Researcher: A histidine sits in one of the target's helices, just after two aspartates and a glutamate. The target is a bacterial HTH arsR-type domain-containing protein, and the binder is a nanobody, numbered straight along its chain.

The target sequence is MKRDIQKQNEEKLCFELAEFFKIFSDSTRIRILNLLKRQELSVGDIAEELKMHQSAISHQLRILKQSRLVKVRREGKNSFYSLDDEHIEIILQYGIDHINERGK

The starting nanobody is QVQLVESGGGLVQAGGTLKLSCAASGSSIIFLVMAWYRQAPGKQRELVASIFVDGSTYYADSVKGRFTISKDNAENTLYLRMNSLKPEDTAVYYCKALSFAGGRLNKYWGQGTQVTVSS

How well do they fit together?

Modeller: The starting design has no reliable placement on the target. All structures and changes in binding here are computed, with no measurement to confirm them. Each step is made on the best design so far and compared with it.

Researcher: What does arginine in place of Ser99, in the binder's CDR3, do?

Modeller: Predicted affinity falls. Neither version settles into a dependable pose, so no contact explains the difference. The starting design stays.

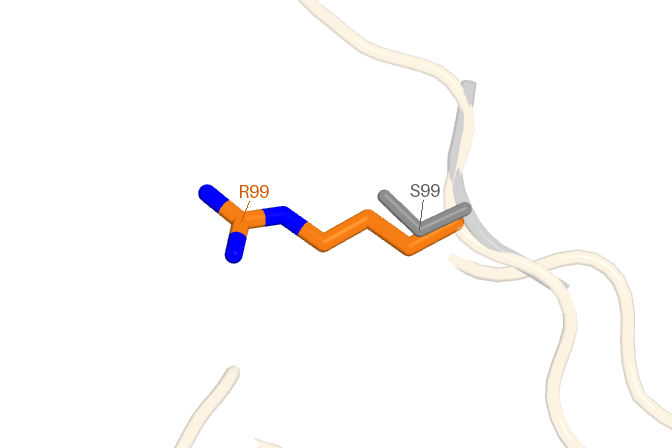
Arginine in place of Ser99, with the old binder laid onto the new pose and no target residue near enough to draw; close-ups show old side chains in gray, new ones in orange and target residues in blue. In every panel, a dashed line is a polar contact in that particular model; only those that persist from model to model count as bonds in the text.

Researcher: What about threonine in place of Phe31 in CDR1, and of Gly103 and Leu105 in CDR3?

Modeller: The combination is predicted to be harmful and is dropped. It trades two hydrophobic side chains and a flexible glycine for small polar residues, but with both poses uncertain, the cause is unclear.

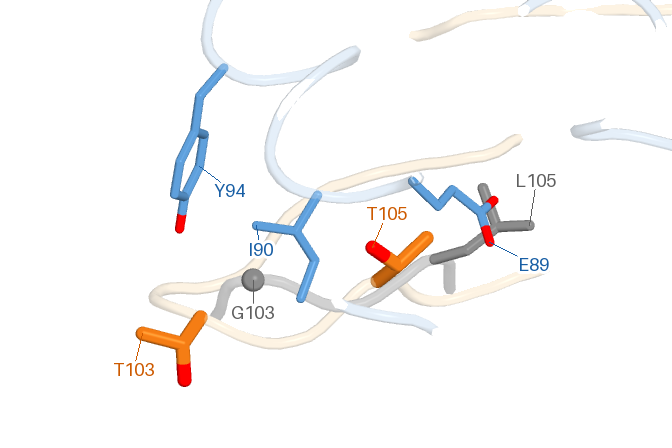
Threonine in place of Leu105 and Gly103, with the old binder laid onto the new pose, near target Glu89, Ile90 and Tyr94.

Researcher: And serine in place of Leu98, in CDR3?

Modeller: Predicted binding is weaker, so the leucine stays. Serine offers less hydrophobic surface, though there is still no trustworthy interface to interpret.

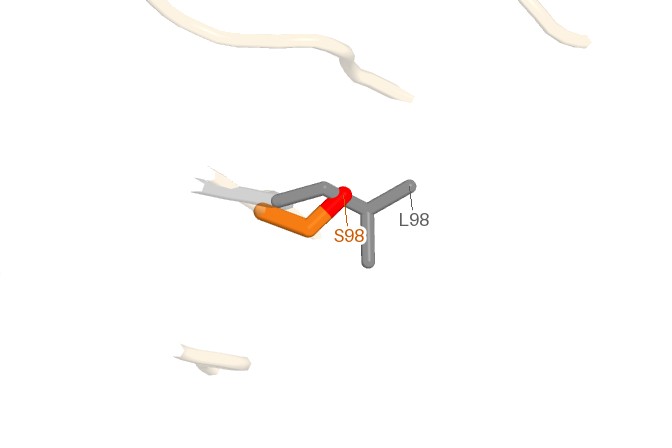
Serine in place of Leu98, with the old binder laid onto the new pose and no target residue within drawing range.

Researcher: Suppose CDR1 takes asparagine in place of Ser28 and isoleucine in place of Val33, while CDR3 takes tyrosine in place of Phe100?

Modeller: Predicted affinity rises, and this becomes the best design so far. A well-defined pose now appears. The binder's Ile33 rests against the target's histidine, His87, and its Tyr100 lies against target Glu19, Phe20 and Ser67. Asn28 makes no lasting contact. Tyrosine plausibly suits a patch that mixes aromatic and polar groups, and isoleucine adds a little packing surface, but no mutation can be credited separately.

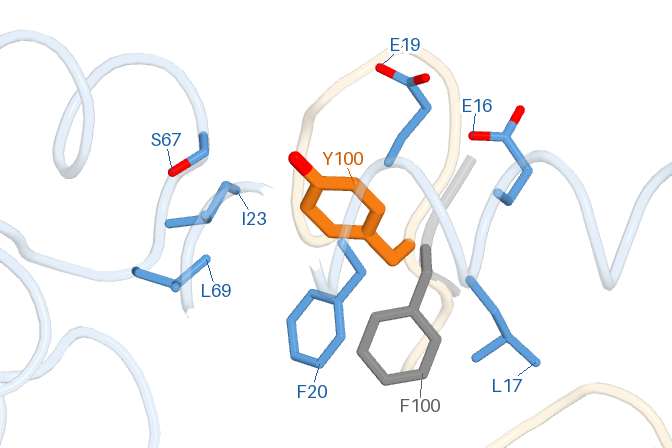
Tyrosine in place of Phe100, among target residues including Glu16, Glu19, Phe20, Ile23 and Ser67.

Researcher: How does CDR3 take isoleucine in place of Arg104, arginine in place of Leu105 and tyrosine in place of Asn106?

Modeller: Predicted affinity falls sharply, and the set is discarded. Beforehand, the binder's Arg104 lies along target Ser67 and Arg68, despite sharing the latter's charge. Its Leu105 makes a backbone-to-backbone hydrogen bond with target Ser67 and nestles against Arg68 and Ile88, while its Asn106 only grazes Arg68. Afterwards the pose is uncertain. A positive charge at 105 could be unwelcome there, but this step cannot show that.

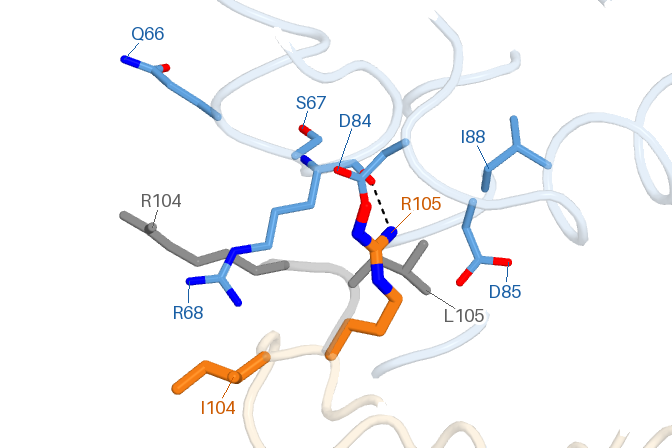
Arginine in place of Leu105 and isoleucine in place of Arg104, near target Ser67, Arg68, Asp85 and Ile88.

Researcher: What about tyrosine in place of Asn106 by itself?

Modeller: That is predicted to be strongly deleterious, so asparagine stays. Its faint contact with target Arg68 hardly explains why the pose dissolves; perhaps the large ring disturbs the loop's shape. This mutation alone could account for the previous result.

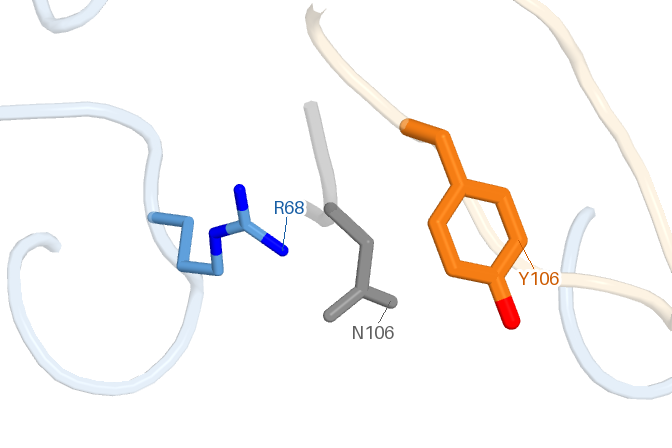
Tyrosine in place of Asn106, beside target Arg68.

Researcher: What follows from histidine in place of Phe31 in CDR1, with isoleucine in place of Phe52 and threonine in place of Tyr58 in CDR2?

Modeller: Predicted binding is much weaker, and none is kept. The binder's Phe31 covers target Asn9 and Leu13, its Phe52 meets His87, Ile90, Ile91 and Tyr94, and its Tyr58 leans on Ile90. The variant has no convincing placement. Smaller or more polar side chains probably cover these largely hydrophobic surfaces less well, though their separate effects are unknown.

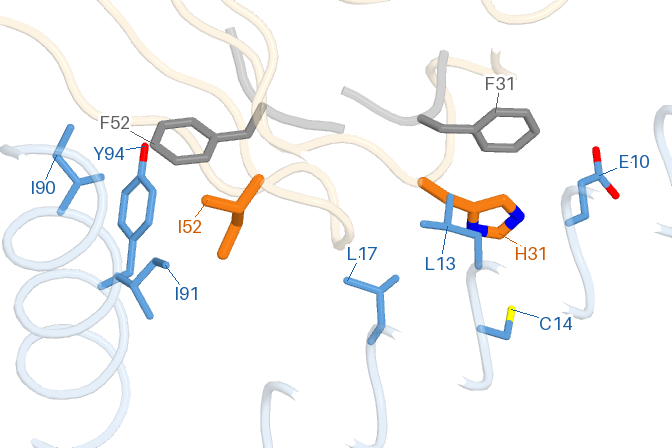
Isoleucine in place of Phe52 and histidine in place of Phe31, near target Leu13, Leu17, Ile90, Ile91 and Tyr94.

Researcher: And arginine in place of Ser50, in CDR2?

Modeller: It is predicted to be very harmful and is set aside. The binder's serine hydrogen-bonds to target His87, whereas the arginine version cannot be placed with confidence. A long, charged side chain may not fit where a small hydroxyl does.

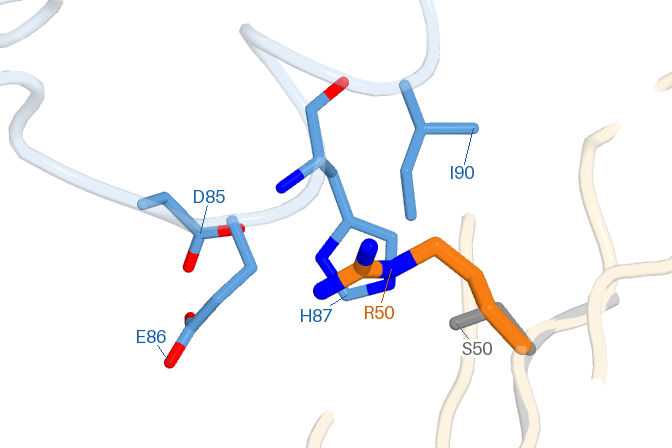
Arginine in place of Ser50, laid onto the earlier design's pose, near target Asp85, Glu86, His87 and Ile90.

Researcher: How about glutamine in place of Ser50?

Modeller: Predicted affinity again falls steeply, so serine remains. Glutamine is uncharged and can hydrogen-bond, yet it too loses the pose. Together the two results suggest that the space beside target His87 calls for a short side chain.

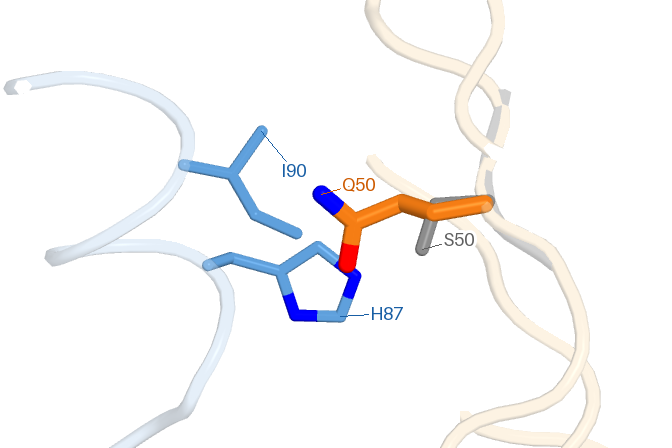
Glutamine in place of Ser50, laid onto the earlier design's pose, beside target His87 and Ile90.

Researcher: What does asparagine in place of Lys107, in CDR3, do?

Modeller: Predicted binding becomes far weaker, and the lysine is retained. It forms a salt bridge with target Asp84, hydrogen-bonds to that residue's backbone and lies against Asp85. With asparagine, no clear pose survives, probably because it lacks the charge and reach to serve this acidic loop.

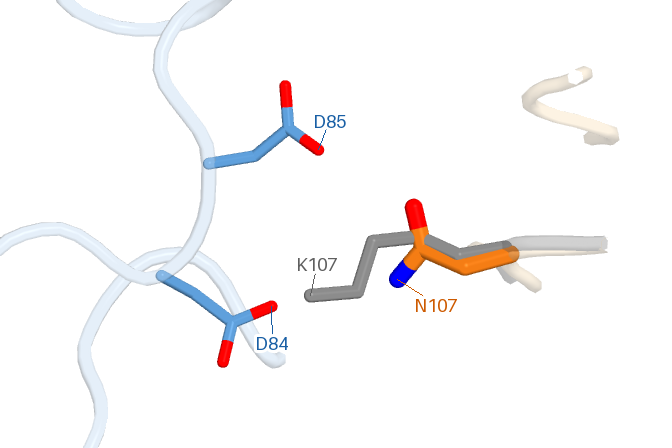
Asparagine in place of Lys107, laid onto the earlier design's pose, beside target Asp84 and Asp85.

Researcher: And glycine in place of Asp54, in CDR2?

Modeller: This is predicted to be beneficial and joins the best design so far. Neither residue touches the target consistently, so contacts do not explain the gain. Glycine may ease the loop's turn, or shedding a negative charge may suit a site rich in acidic residues.

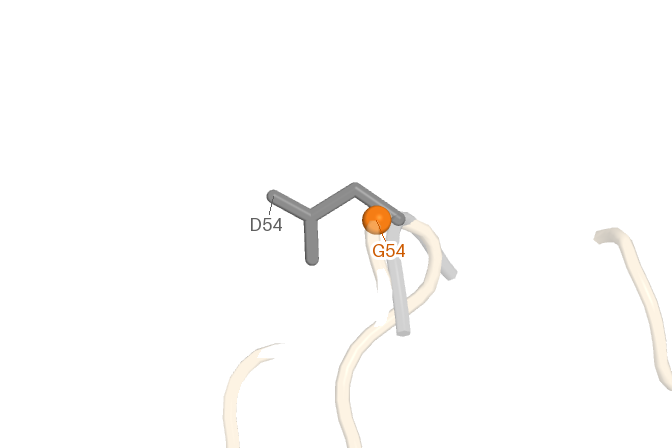
Glycine in place of Asp54, with no target residue close enough to show.

Researcher: What happens with tyrosine in place of Phe52, also in CDR2?

Modeller: Predicted affinity falls a long way, so phenylalanine stays. Its ring sits against target His87, Ile90 and Ile91, and adding just a hydroxyl leaves the pose unresolved. That suggests a snug, mostly nonpolar spot with little room or no partner for the extra group.

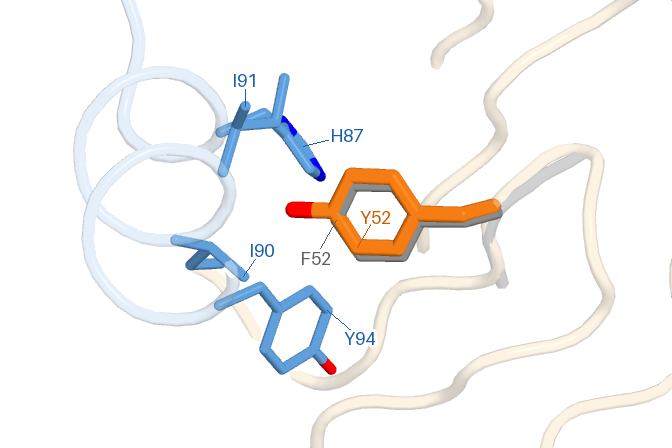
Tyrosine in place of Phe52, laid onto the earlier design's pose, near target His87, Ile90, Ile91 and Tyr94.

Researcher: What about arginine in place of Tyr100, glutamate in place of Gly103 and arginine in place of Lys107, all in CDR3?

Modeller: Together they are predicted to be highly deleterious and are dropped. The binder loses its defined position, and with it Tyr100's contacts with target Glu19, Phe20 and Ser67, and Lys107's hold on Asp84. Its Gly103 only brushes target Glu16, Gln66 and Ser67, but a glutamate there might repel Glu16. The blame cannot be divided.

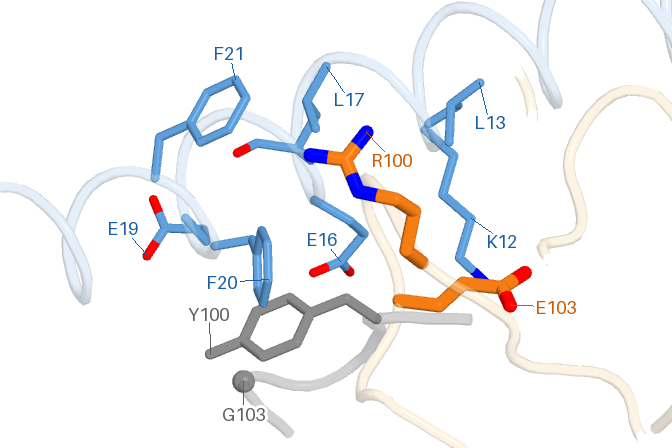
Arginine in place of Tyr100 and glutamate in place of Gly103, laid onto the earlier design's pose, near target Lys12, Glu16, Glu19 and Phe20.

Researcher: And leucine in place of Phe31, tyrosine in place of Phe52 and phenylalanine in place of Leu98, one in each CDR?

Modeller: Predicted binding is much weaker, and nothing carries forward. The binder's Phe31 contacts target Asn9 and Leu13, and its Leu98 contacts Asp85 and His87, but the variant has no dependable interface. Tyrosine at 52 has that effect alone, so we learn little about the other two.

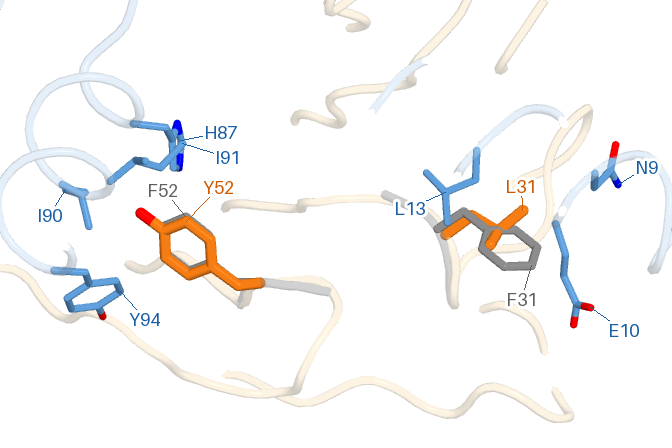
Tyrosine in place of Phe52 and leucine in place of Phe31, laid onto the earlier design's pose, near target Asn9, Leu13, His87, Ile90 and Ile91.

Researcher: How does CDR3 fare with histidine in place of Leu98, glutamate in place of Arg104 and phenylalanine in place of Leu105?

Modeller: Predicted affinity falls heavily, and the set is rejected. Glutamate would remove the like-charge pairing of binder Arg104 with target Arg68, yet the pose becomes uncertain. The binder also gives up the leucines that meet target His87 and Ile88, which could mask any benefit of reversing the charge.

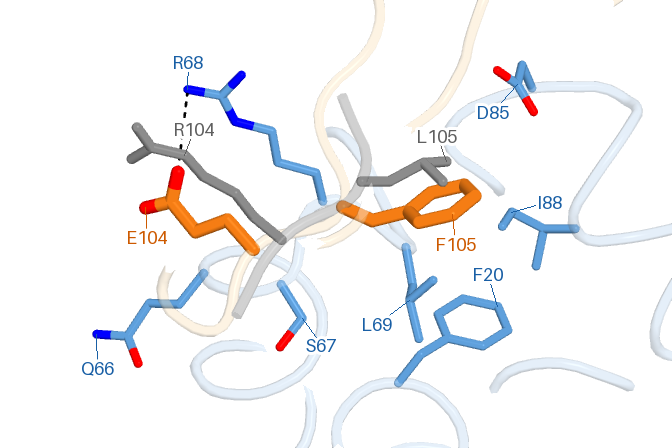
Phenylalanine in place of Leu105 and glutamate in place of Arg104, near target Phe20, Ser67, Arg68 and Ile88.

Researcher: And glutamate in place of Leu105 alone?

Modeller: It is predicted to be severely harmful, so leucine stays. Although target Arg68 offers an opposite charge, the variant finds no reliable pose. Leucine's nonpolar contact with Arg68 and target Ile88 probably helps seat the backbone hydrogen bond to target Ser67. Every replacement tried here fits that reading, though only this one is isolated.

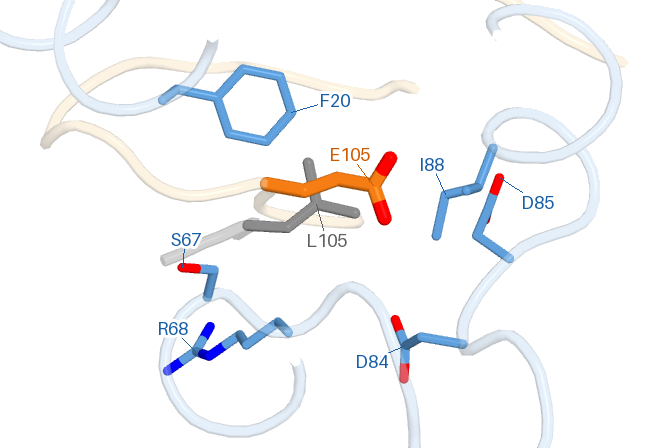
Glutamate in place of Leu105, near target Phe20, Ser67, Arg68, Asp84, Asp85 and Ile88.

Researcher: What does arginine in place of Ser99 do in the present design?

Modeller: Predicted affinity rises, making this the best design so far. The serine has no persistent contact, while the arginine forms a salt bridge with target Glu16, despite nearby target Lys12. The binder's Ile30 also gains contact with target Asn9, and its Phe31 with Lys12, while its Thr57 loses a backbone hydrogen bond to target Tyr94. The same mutation is predicted to be harmful in the starting design, so it probably helps only once the binder is positioned to bring it to Glu16.

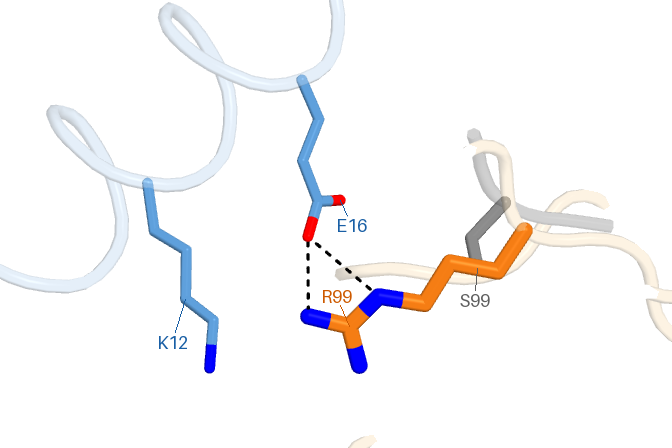
Arginine in place of Ser99, beside target Lys12 and Glu16.

Researcher: What about leucine in place of Ile33 in CDR1, with phenylalanine in place of Leu98 and alanine in place of Gly102 in CDR3?

Modeller: Predicted binding is far weaker, and these are not kept. Binder position 33 still touches target His87, position 98 still touches Asp85 and His87, and position 102 still has no regular partner. The binder's Tyr37 gains a hydrogen bond to target Asp85, but its Lys96 loses a salt bridge with Glu86 and its Lys107 no longer rests on Asp85. The new shapes may shift the binder against that acidic stretch, though no single mutation is implicated.

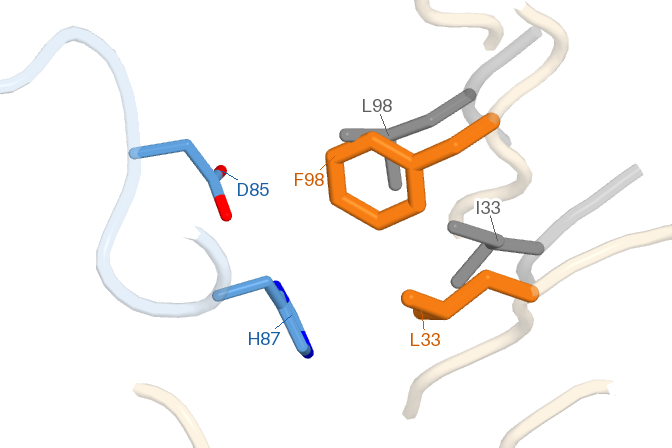
Phenylalanine in place of Leu98 and leucine in place of Ile33, beside target Asp85 and His87.

Researcher: And valine in place of Tyr100, in CDR3?

Modeller: That is predicted to be strongly deleterious, so tyrosine stays. Valine keeps contact with target Phe20 and picks up Glu16, but loses Glu19 and Ser67. The binder's Gly102 and Gly103 gain backbone hydrogen bonds to target Glu16 and Ser67 respectively, and its Leu105 reaches Phe20. Meanwhile binder Ile30 leaves target Asn9, Phe31 leaves Lys12, and Lys96 loses its salt bridge with Glu86. The loop seems to rearrange around the smaller side chain at the expense of contacts elsewhere.

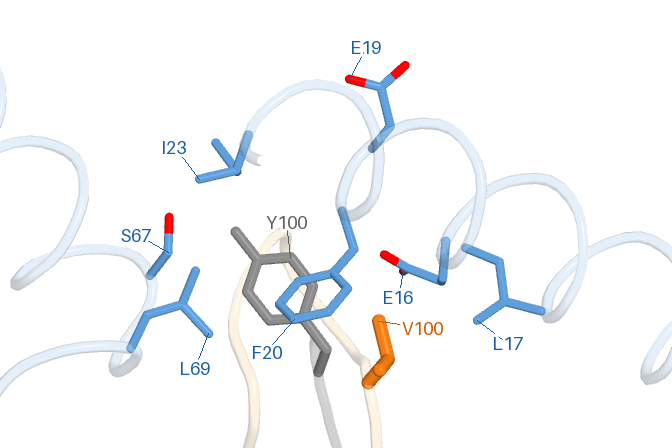
Valine in place of Tyr100, among target residues including Glu16, Glu19, Phe20 and Ser67.

Researcher: Which design comes out best overall?

Modeller: The one carrying Asn28, Ile33, Gly54, Arg99 and Tyr100. Its predicted binding is far stronger than the starting design's, and its interface is modelled with confidence.

Its sequence is QVQLVESGGGLVQAGGTLKLSCAASGSNIIFLIMAWYRQAPGKQRELVASIFVGGSTYYADSVKGRFTISKDNAENTLYLRMNSLKPEDTAVYYCKALRYAGGRLNKYWGQGTQVTVSS

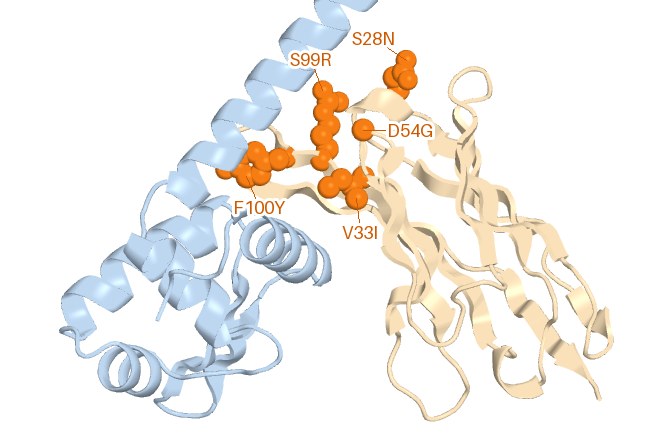
The whole final complex, with the target in pale blue, the binder in pale orange and the side chains that differ from the start as orange spheres.

Researcher: So what does this target want from a binder?

Modeller: The predictions favor a close fit around target His87: a short hydrogen-bonding serine at binder position 50, surrounded by hydrophobic Ile33, Phe52 and Leu98, with framework Tyr37 also touching the histidine and hydrogen-bonding to target Glu86. They favor positive charges facing the target's acidic residues, with binder Lys107 at Asp84, Lys96 at Asp85 and Glu86, and Arg99 at Glu16. They also favor tyrosine at binder position 100 against target Phe20, and leucine at 105 against Ile88. The binder's Phe31 and Val53 cover target Leu13, and its Tyr58 covers Ile90, though these three are not tested individually.

Away from the contacts, glycine is preferred to aspartate at binder position 54. The changes the predictions warn against are long side chains at 50, an added hydroxyl at 52, a small residue such as valine at 100, a negative charge at 105, a bulky tyrosine at 106 and a short, neutral residue at 107.